Substitutions in an antibody Fv designed against YtxJ

The target is the bacillithiol system redox-active protein YtxJ from an unclassified member of the Parcubacteria group.

Target sequence: MKSLHKPEVWQKVLDESQEKPVILLKHSNSCPVSSDAHDKVKKLERQGAIKESMYILIVQNAREISDLVEDDLGVTHETPQVLVIRDGEAIYHKSHDDIDADELADEVIAAR

Starting Fv, numbered sequentially along each chain: VH: EVQLVQSGAEVKKPGASVKVSCKASGYTYTFRRTYWVRQAPGQGLEWIGEISARLGRTNFNEKFKSRATLTVDTSTSTAYLELSSLRSEDTAVYYCARILQFYYWGQGTLVTVSS VL: DIQMTQSPSSLSASVGDRVTITCKASQNIHYAVAWFQQKPGKAPKGLIRSEFELQSGVPSRFSGSGSGTDFTLTISSLQPEDFATYYCQQSKEPPLTFGQGTKVEIK

Predicted structure:
């Protein structure tokens, strides 16, 4: 997964989303549930089922960027949170124990 | 520090339209979304909708979707709510809010609809 | 639509009292709850946003707790400036919805 830690990277995500879906994981280093979500998303990447770009935002390292993402997308901040971004919009989001790897893969495929 | 300044009070007749403005100043981020809420006298808060400045995309409470129009003028940092076909039950204070949804609120605009 | 139900609708309290206000969501919203204070003739003021983050300038006597469907706003020691109406609000999904409000009055 690529790191989302600067405004320039966020603009790149928005631009990339105009052509294909982009996956964003909001992660907290201090939360075991966030580690489980990270593992689920990482498993999709390793399995090769999803070729789309995957970004991780570590909230402790990038609070200003986390706020920018929340404001741009209009999706309430949560950790862990997974989002699928297409055409500059969050077309799918899930958080906490609702994060499901198969559902995420299906939504990414549908957004192609 | 962000400040949201709304247009002044309006008195309207049933069937008319009203357009409320919300101008932002003093912000440290490019603000992207404006949210609109109203409060009828003695009542609670009711979400009307929101608009993305970047996309021009709107999202409405279904109750208002047929009568409400949201617009943004980015050159003046001003958002607008227009509500048409006014009824007496539309009498309320109309608020704008911005940044992380409802972090900053405008002062409110009283719209009175009476015969 | 997610309904937010506050209780009580009103309460009377004295300065120094511990006050609790509850809010129940009609479905799981995890932590996507916010709390607002409103004084007569004024716009609402944010107190607590999602994940129980206290907004800047809000006194530490205000706190939020809960998860899923059951949420609580606590004022640990009520002050004279805290007599107001309080609203919860869910931001999990549109339409964004508010509780009906809880009026806190001087006993």

All structures and outcomes described here are model predictions, and none has been checked by experiment.

The first variant combines VH Y29R and VH R32K, and it underperforms the starting design in silico by a wide margin. Originally, VH Y29 lies against target E64, while VH R32 forms a salt bridge with target D72 and a backbone hydrogen bond to D71. The variant cannot be placed reliably on the target, and the two substitutions cannot be judged separately. The starting design remains the parent.

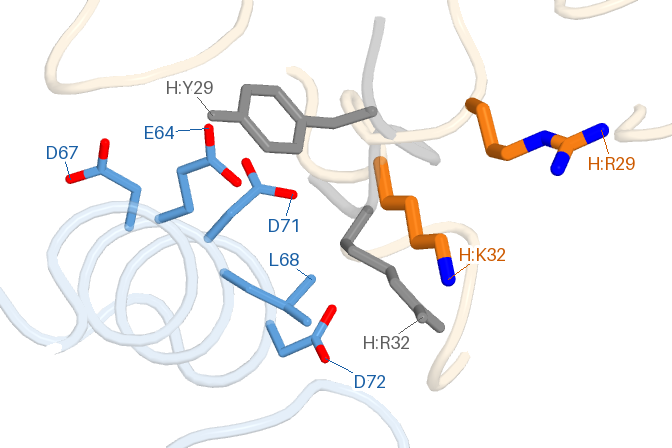
VH R32K and Y29R near target E64, D67, L68, D71 and D72, with old side chains gray, new ones orange and target residues blue. Here and below, any dashes link polar atoms that lie close in one sampled model; the discussion ignores those that don't recur across predictions.

VL R49P gives a large predicted loss and is discarded. This framework arginine forms salt bridges with target D67 and E70. Proline removes the charge and may also distort the backbone, either of which could explain why no dependable binding mode emerges.

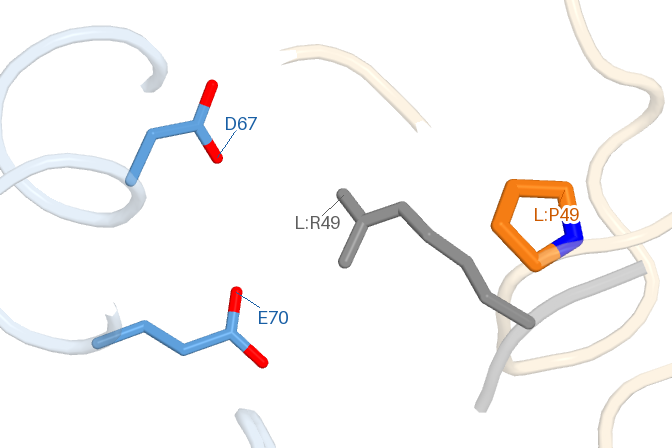
VL R49P with target D67 and E70.

For VH I99N, the predicted effect is positive. The CDR-H3 isoleucine only grazes target D71, whereas asparagine hydrogen-bonds to target E70, suggesting that a polar side chain better suits this acidic helix. Elsewhere, VL Y31 gains a backbone hydrogen bond to target E78, although VL S91 loses its packing against target T76 and VL R49 sits near the like-charged target R63. This variant becomes the parent.

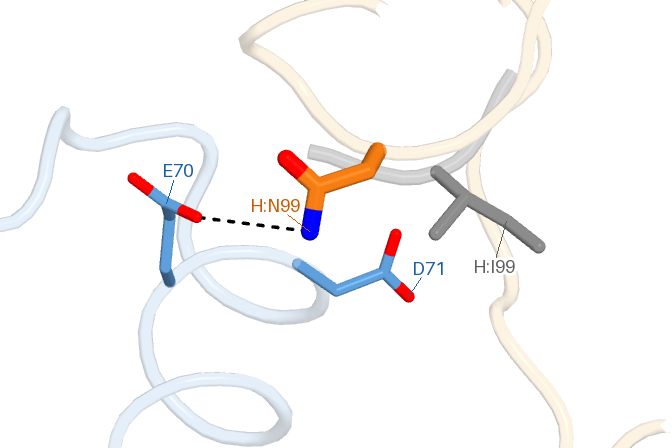
VH I99N beside target E70 and D71.

The variant with VH L100I and VL H30N outperforms the parent in silico, and both substitutions are carried forward. VH I100 still rests against target E70, G74 and T76 but no longer V75, and VL N30 reproduces the histidine's contacts with target H96 and D98. VL E51 gains a hydrogen bond to target T79, while VL K92 loses its salt bridge with target E78. These modest shifts do not clearly explain the gain.

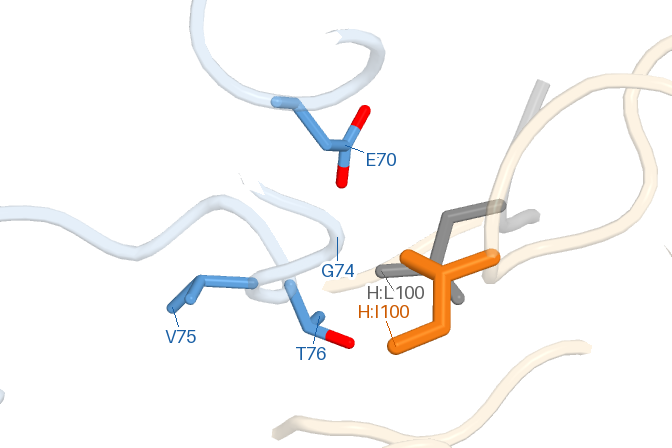
VH L100I with target E70, G74, V75 and T76.

Pairing VH R54P with VL S50G is inferior by the score, so the parent stands. VH R54 lies against target L14, pairs with the charge of D72 and hydrogen-bonds to the backbone of D72 and G88. VL S50 hydrogen-bonds to the backbone of target H77. Neither replacement keeps a stable contact, and VH L55 also leaves target E89. The missing interactions probably account for the loss, in unknown proportions.

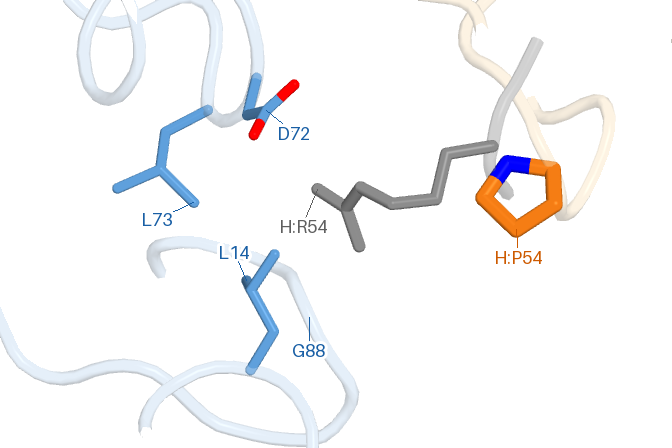
VH R54P among target L14, D72, L73 and G88.

VH T30I is neutral in silico and is not retained. Neither threonine nor isoleucine engages the target consistently, and an added hydrogen bond from VH R33 to the backbone of target D71 brings no evident benefit.

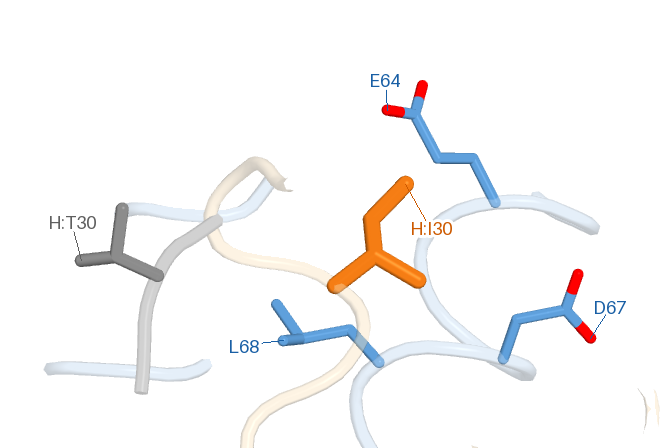
VH T30I near target E64, D67 and L68, with the parent superimposed on the new pose.

With VH R57K and VL S91N, the prediction is essentially unchanged. Lysine preserves the salt bridge with target E89, and asparagine preserves the hydrogen bonding to target T76 while adding some packing, so each appears to supply the chemistry of the residue it replaces. The parent is kept.

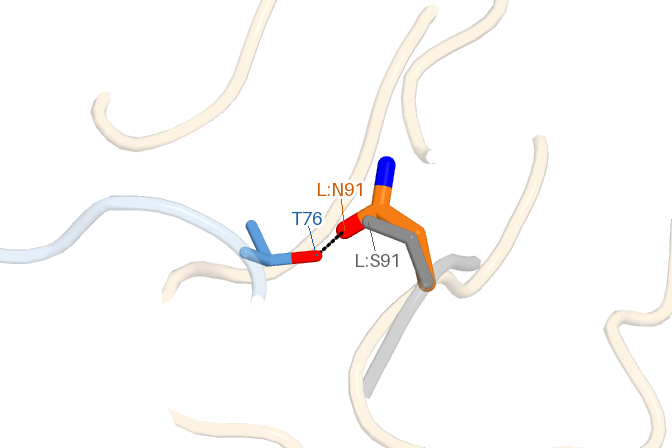
VL S91N beside target T76.

Combining VH R54L, VL N30T and VL E51N has a strongly negative predicted effect. VH L54 still touches target L14 and D72 but cannot make the arginine's polar bonds. VL T30 trades target H96 and D98 for a hydrogen bond to E78, and VL N51 gives up the glutamate's hydrogen bonds to target T79 and H96. Any of these changes could contribute, and none is adopted.

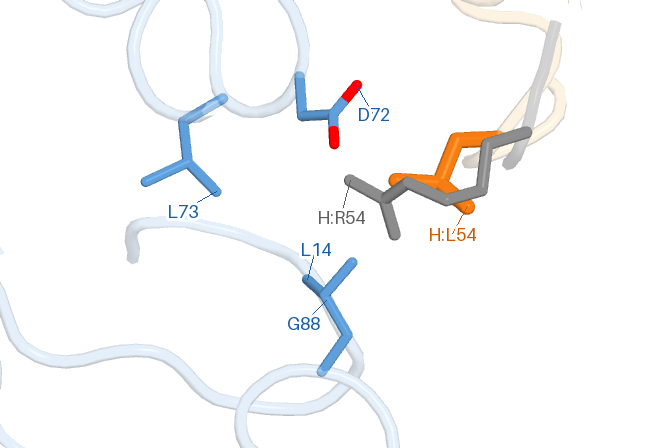
VH R54L with target L14, D72, L73 and G88.

VH Y29R together with VL R49M is far inferior by the score and is set aside. The Fv docks differently: VH residue 29 moves from target P7 and L68 to D72, and VL M49 lies against target P7, E64 and I65 in place of the arginine's salt bridge with D67. As with VL R49P, removing this charge may release an anchor, although the accompanying substitution leaves that uncertain.

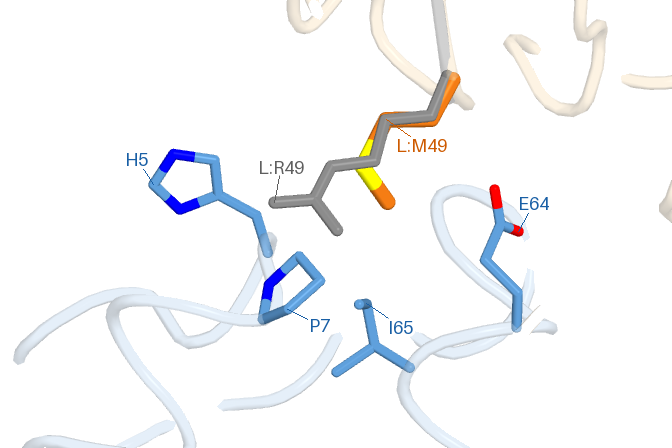
VL R49M near target H5, P7, E64 and I65, with the parent superimposed on the new pose.

A variant carrying VH R32S, VL S50R and VL E51I shows a large predicted loss and is dropped. VH S32 lacks the arginine's salt bridge with target D72 and most of its packing, VL I51 makes no lasting contact, and VH R98 loses its salt bridge with target D71. VL R50 forms new salt bridges with target D67 and E70, but these apparently do not compensate.

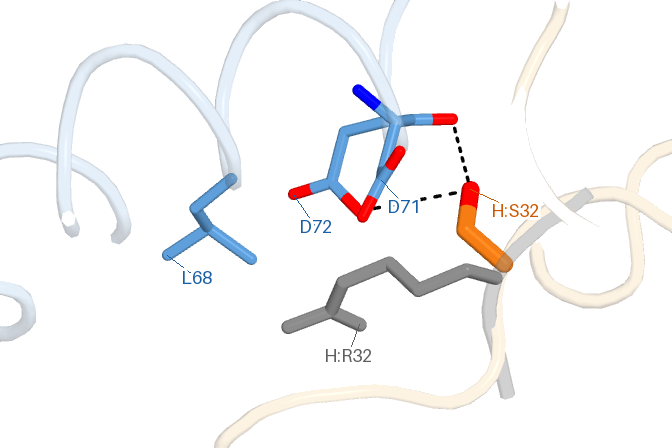
VH R32S beside target L68, D71 and D72.

VH N99R with VL N30R performs on a par with the parent in silico and does not replace it. VH R99 exchanges hydrogen bonds to target E70 and D71 for salt bridges with D67 and E70, and VL R30 pairs with target D98. Losses elsewhere may offset these, since VH R98 releases target D71 and VH Q101 no longer hydrogen-bonds to target E70.

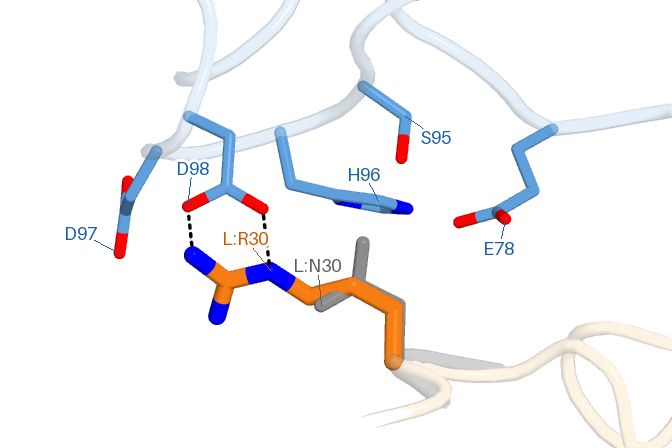
VL N30R with target E78, S95, H96, D97 and D98.

VL Y31A alone has no appreciable predicted effect, and the parent is unchanged. Alanine loses the ring's packing against target H96 but keeps the backbone hydrogen bond to E78, so the aromatic side chain seems dispensable. VL K92 regains its salt bridge with target E78 as VL E51 loses a hydrogen bond to target T79.

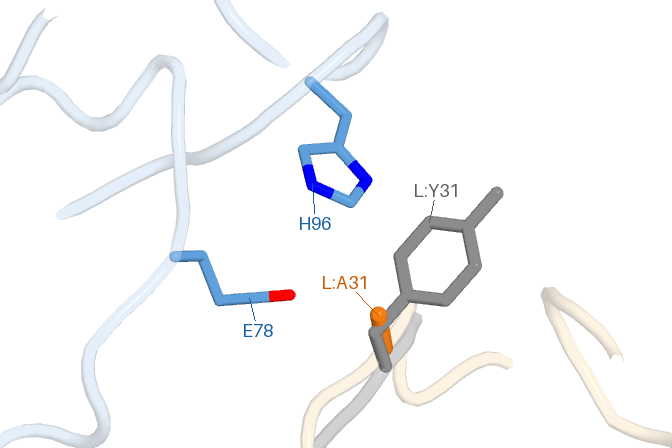
VL Y31A beside target E78 and H96.

Together, VH R33H, VL E51R and VL S91D underperform severely in silico and are rejected. In the parent, VH R33 hydrogen-bonds to the backbone of target D72 and L73, VL E51 to target T79 and H96, and VL S91 to target T76. Disturbing all these sites may undo the interface, but there is no trustworthy model of the variant complex to show how.

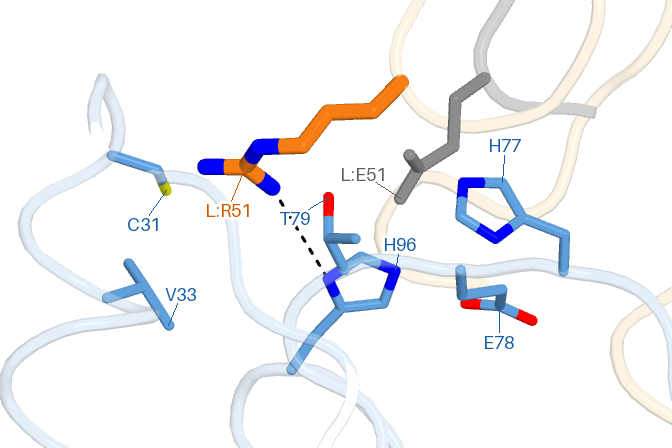
VL E51R near target C31, V33, H77, E78, T79 and H96.

The predicted effect of VH R33L with VL N30T is strongly negative, and neither is kept. The leucine side chain cannot donate hydrogen bonds to the target backbone and only brushes the stretch from D71 to G74. VH R54 also loses contacts with target L14 and D72, hinting that VH R33 helps to position it. VL T30 may share the blame, as it leaves target H96 and D98 and scarcely reaches E78.

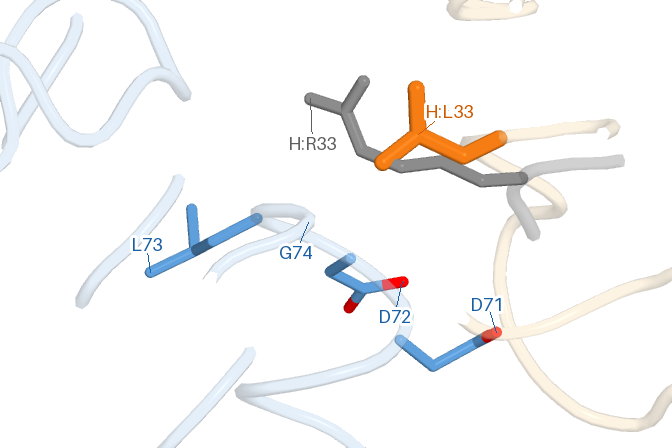
VH R33L along target D71, D72, L73 and G74.

Introducing VH Y35S, VH Y103R and VL E51L produces a large predicted loss, leaving the parent in place. VH Y35 makes only marginal contact with target G74, VH Y103 hydrogen-bonds to target E70, and VL E51 bonds to target T79 and H96. The variant has no well-defined docking, so the cause remains unresolved.

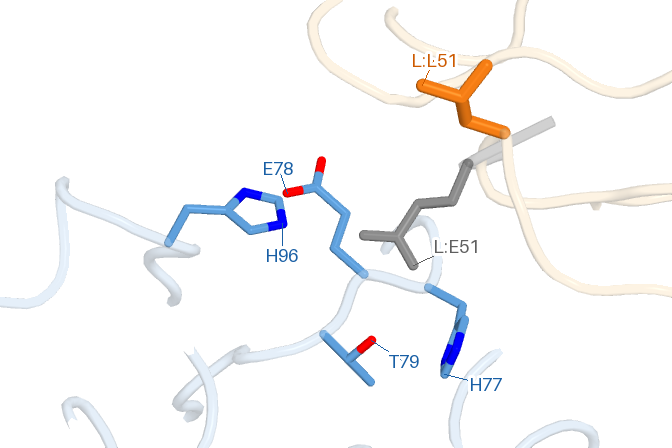
VL E51L with target H77, E78, T79 and H96.

The combination of VH Y29R, VL Y31A and VL P94R is superior by the score and becomes the parent. VL R94 hydrogen-bonds to the backbone of target G74, where proline had no persistent contact. VH R29 gives up the tyrosine's packing against target P7 and L68 and merely skims L68, while VL A31 keeps the backbone bond to target E78. VH R33 also gains a bond to the backbone of target D71. Since VL Y31A alone is neutral, VL P94R is a plausible source of the gain, but it is never tested in isolation. The tolerance of VH Y29R here suggests that VH R32K and VL R49M drive the earlier losses in which it takes part.

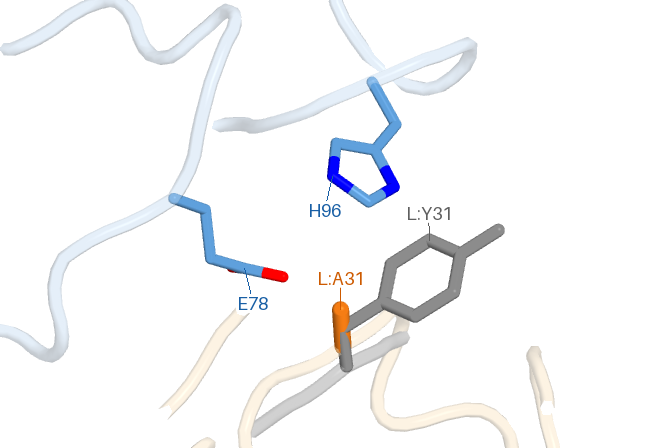
VL Y31A with target E78 and H96.

This variant is the best overall, far outperforming the starting design in silico with a confidently predicted interface. It carries VH Y29R, I99N and L100I, and VL H30N, Y31A and P94R.

Final Fv: VH: EVQLVQSGAEVKKPGASVKVSCKASGYTRTFRRTYWVRQAPGQGLEWIGEISARLGRTNFNEKFKSRATLTVDTSTSTAYLELSSLRSEDTAVYYCARNIQFYYWGQGTLVTVSS VL: DIQMTQSPSSLSASVGDRVTITCKASQNINAAVAWFQQKPGKAPKGLIRSEFELQSGVPSRFSGSGSGTDFTLTISSLQPEDFATYYCQQSKERPLTFGQGTKVEIK

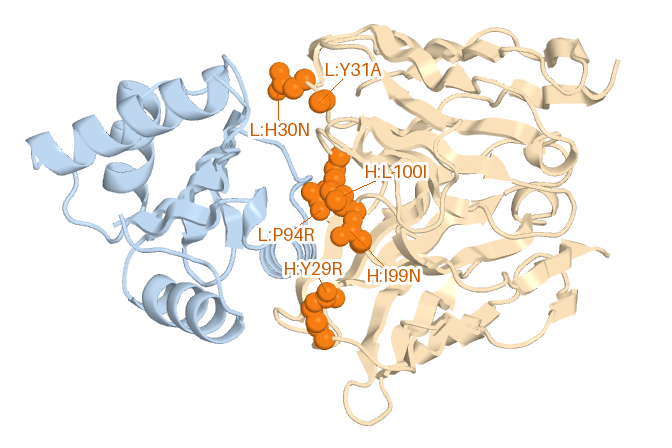
The final complex, with the target pale blue, the Fv pale orange and side chains that differ from the start as orange spheres.

The predictions favor a binder that meets the acidic helix of the target, at D67, E70, D71 and D72, with positive charges and hydrogen-bond donors. Arginines at VH 32, 54 and 98 and at VL 49 supply the salt bridges, and a polar residue is preferred to isoleucine at VH 99. Arginines at VH 33, VH 54 and VL 94 reach the target backbone from D71 to G74 and at G88. Along the adjoining target loop, G74 to T79, the favored design has an aliphatic side chain at VH 100 and hydrogen-bonding residues at VL 50, 51 and 91.

There appears to be latitude at VH 29, VH 30 and VL 31, and lysine at VH 57 is tolerated alongside asparagine at VL 91. The predictions argue against replacing VH R32, R33 or R54, VL R49, or VL E51 despite its proximity to target E78. Every variant that does so is inferior, although only VL R49 is tested alone. Extra salt bridges bring no predicted gain when established polar contacts are lost in exchange.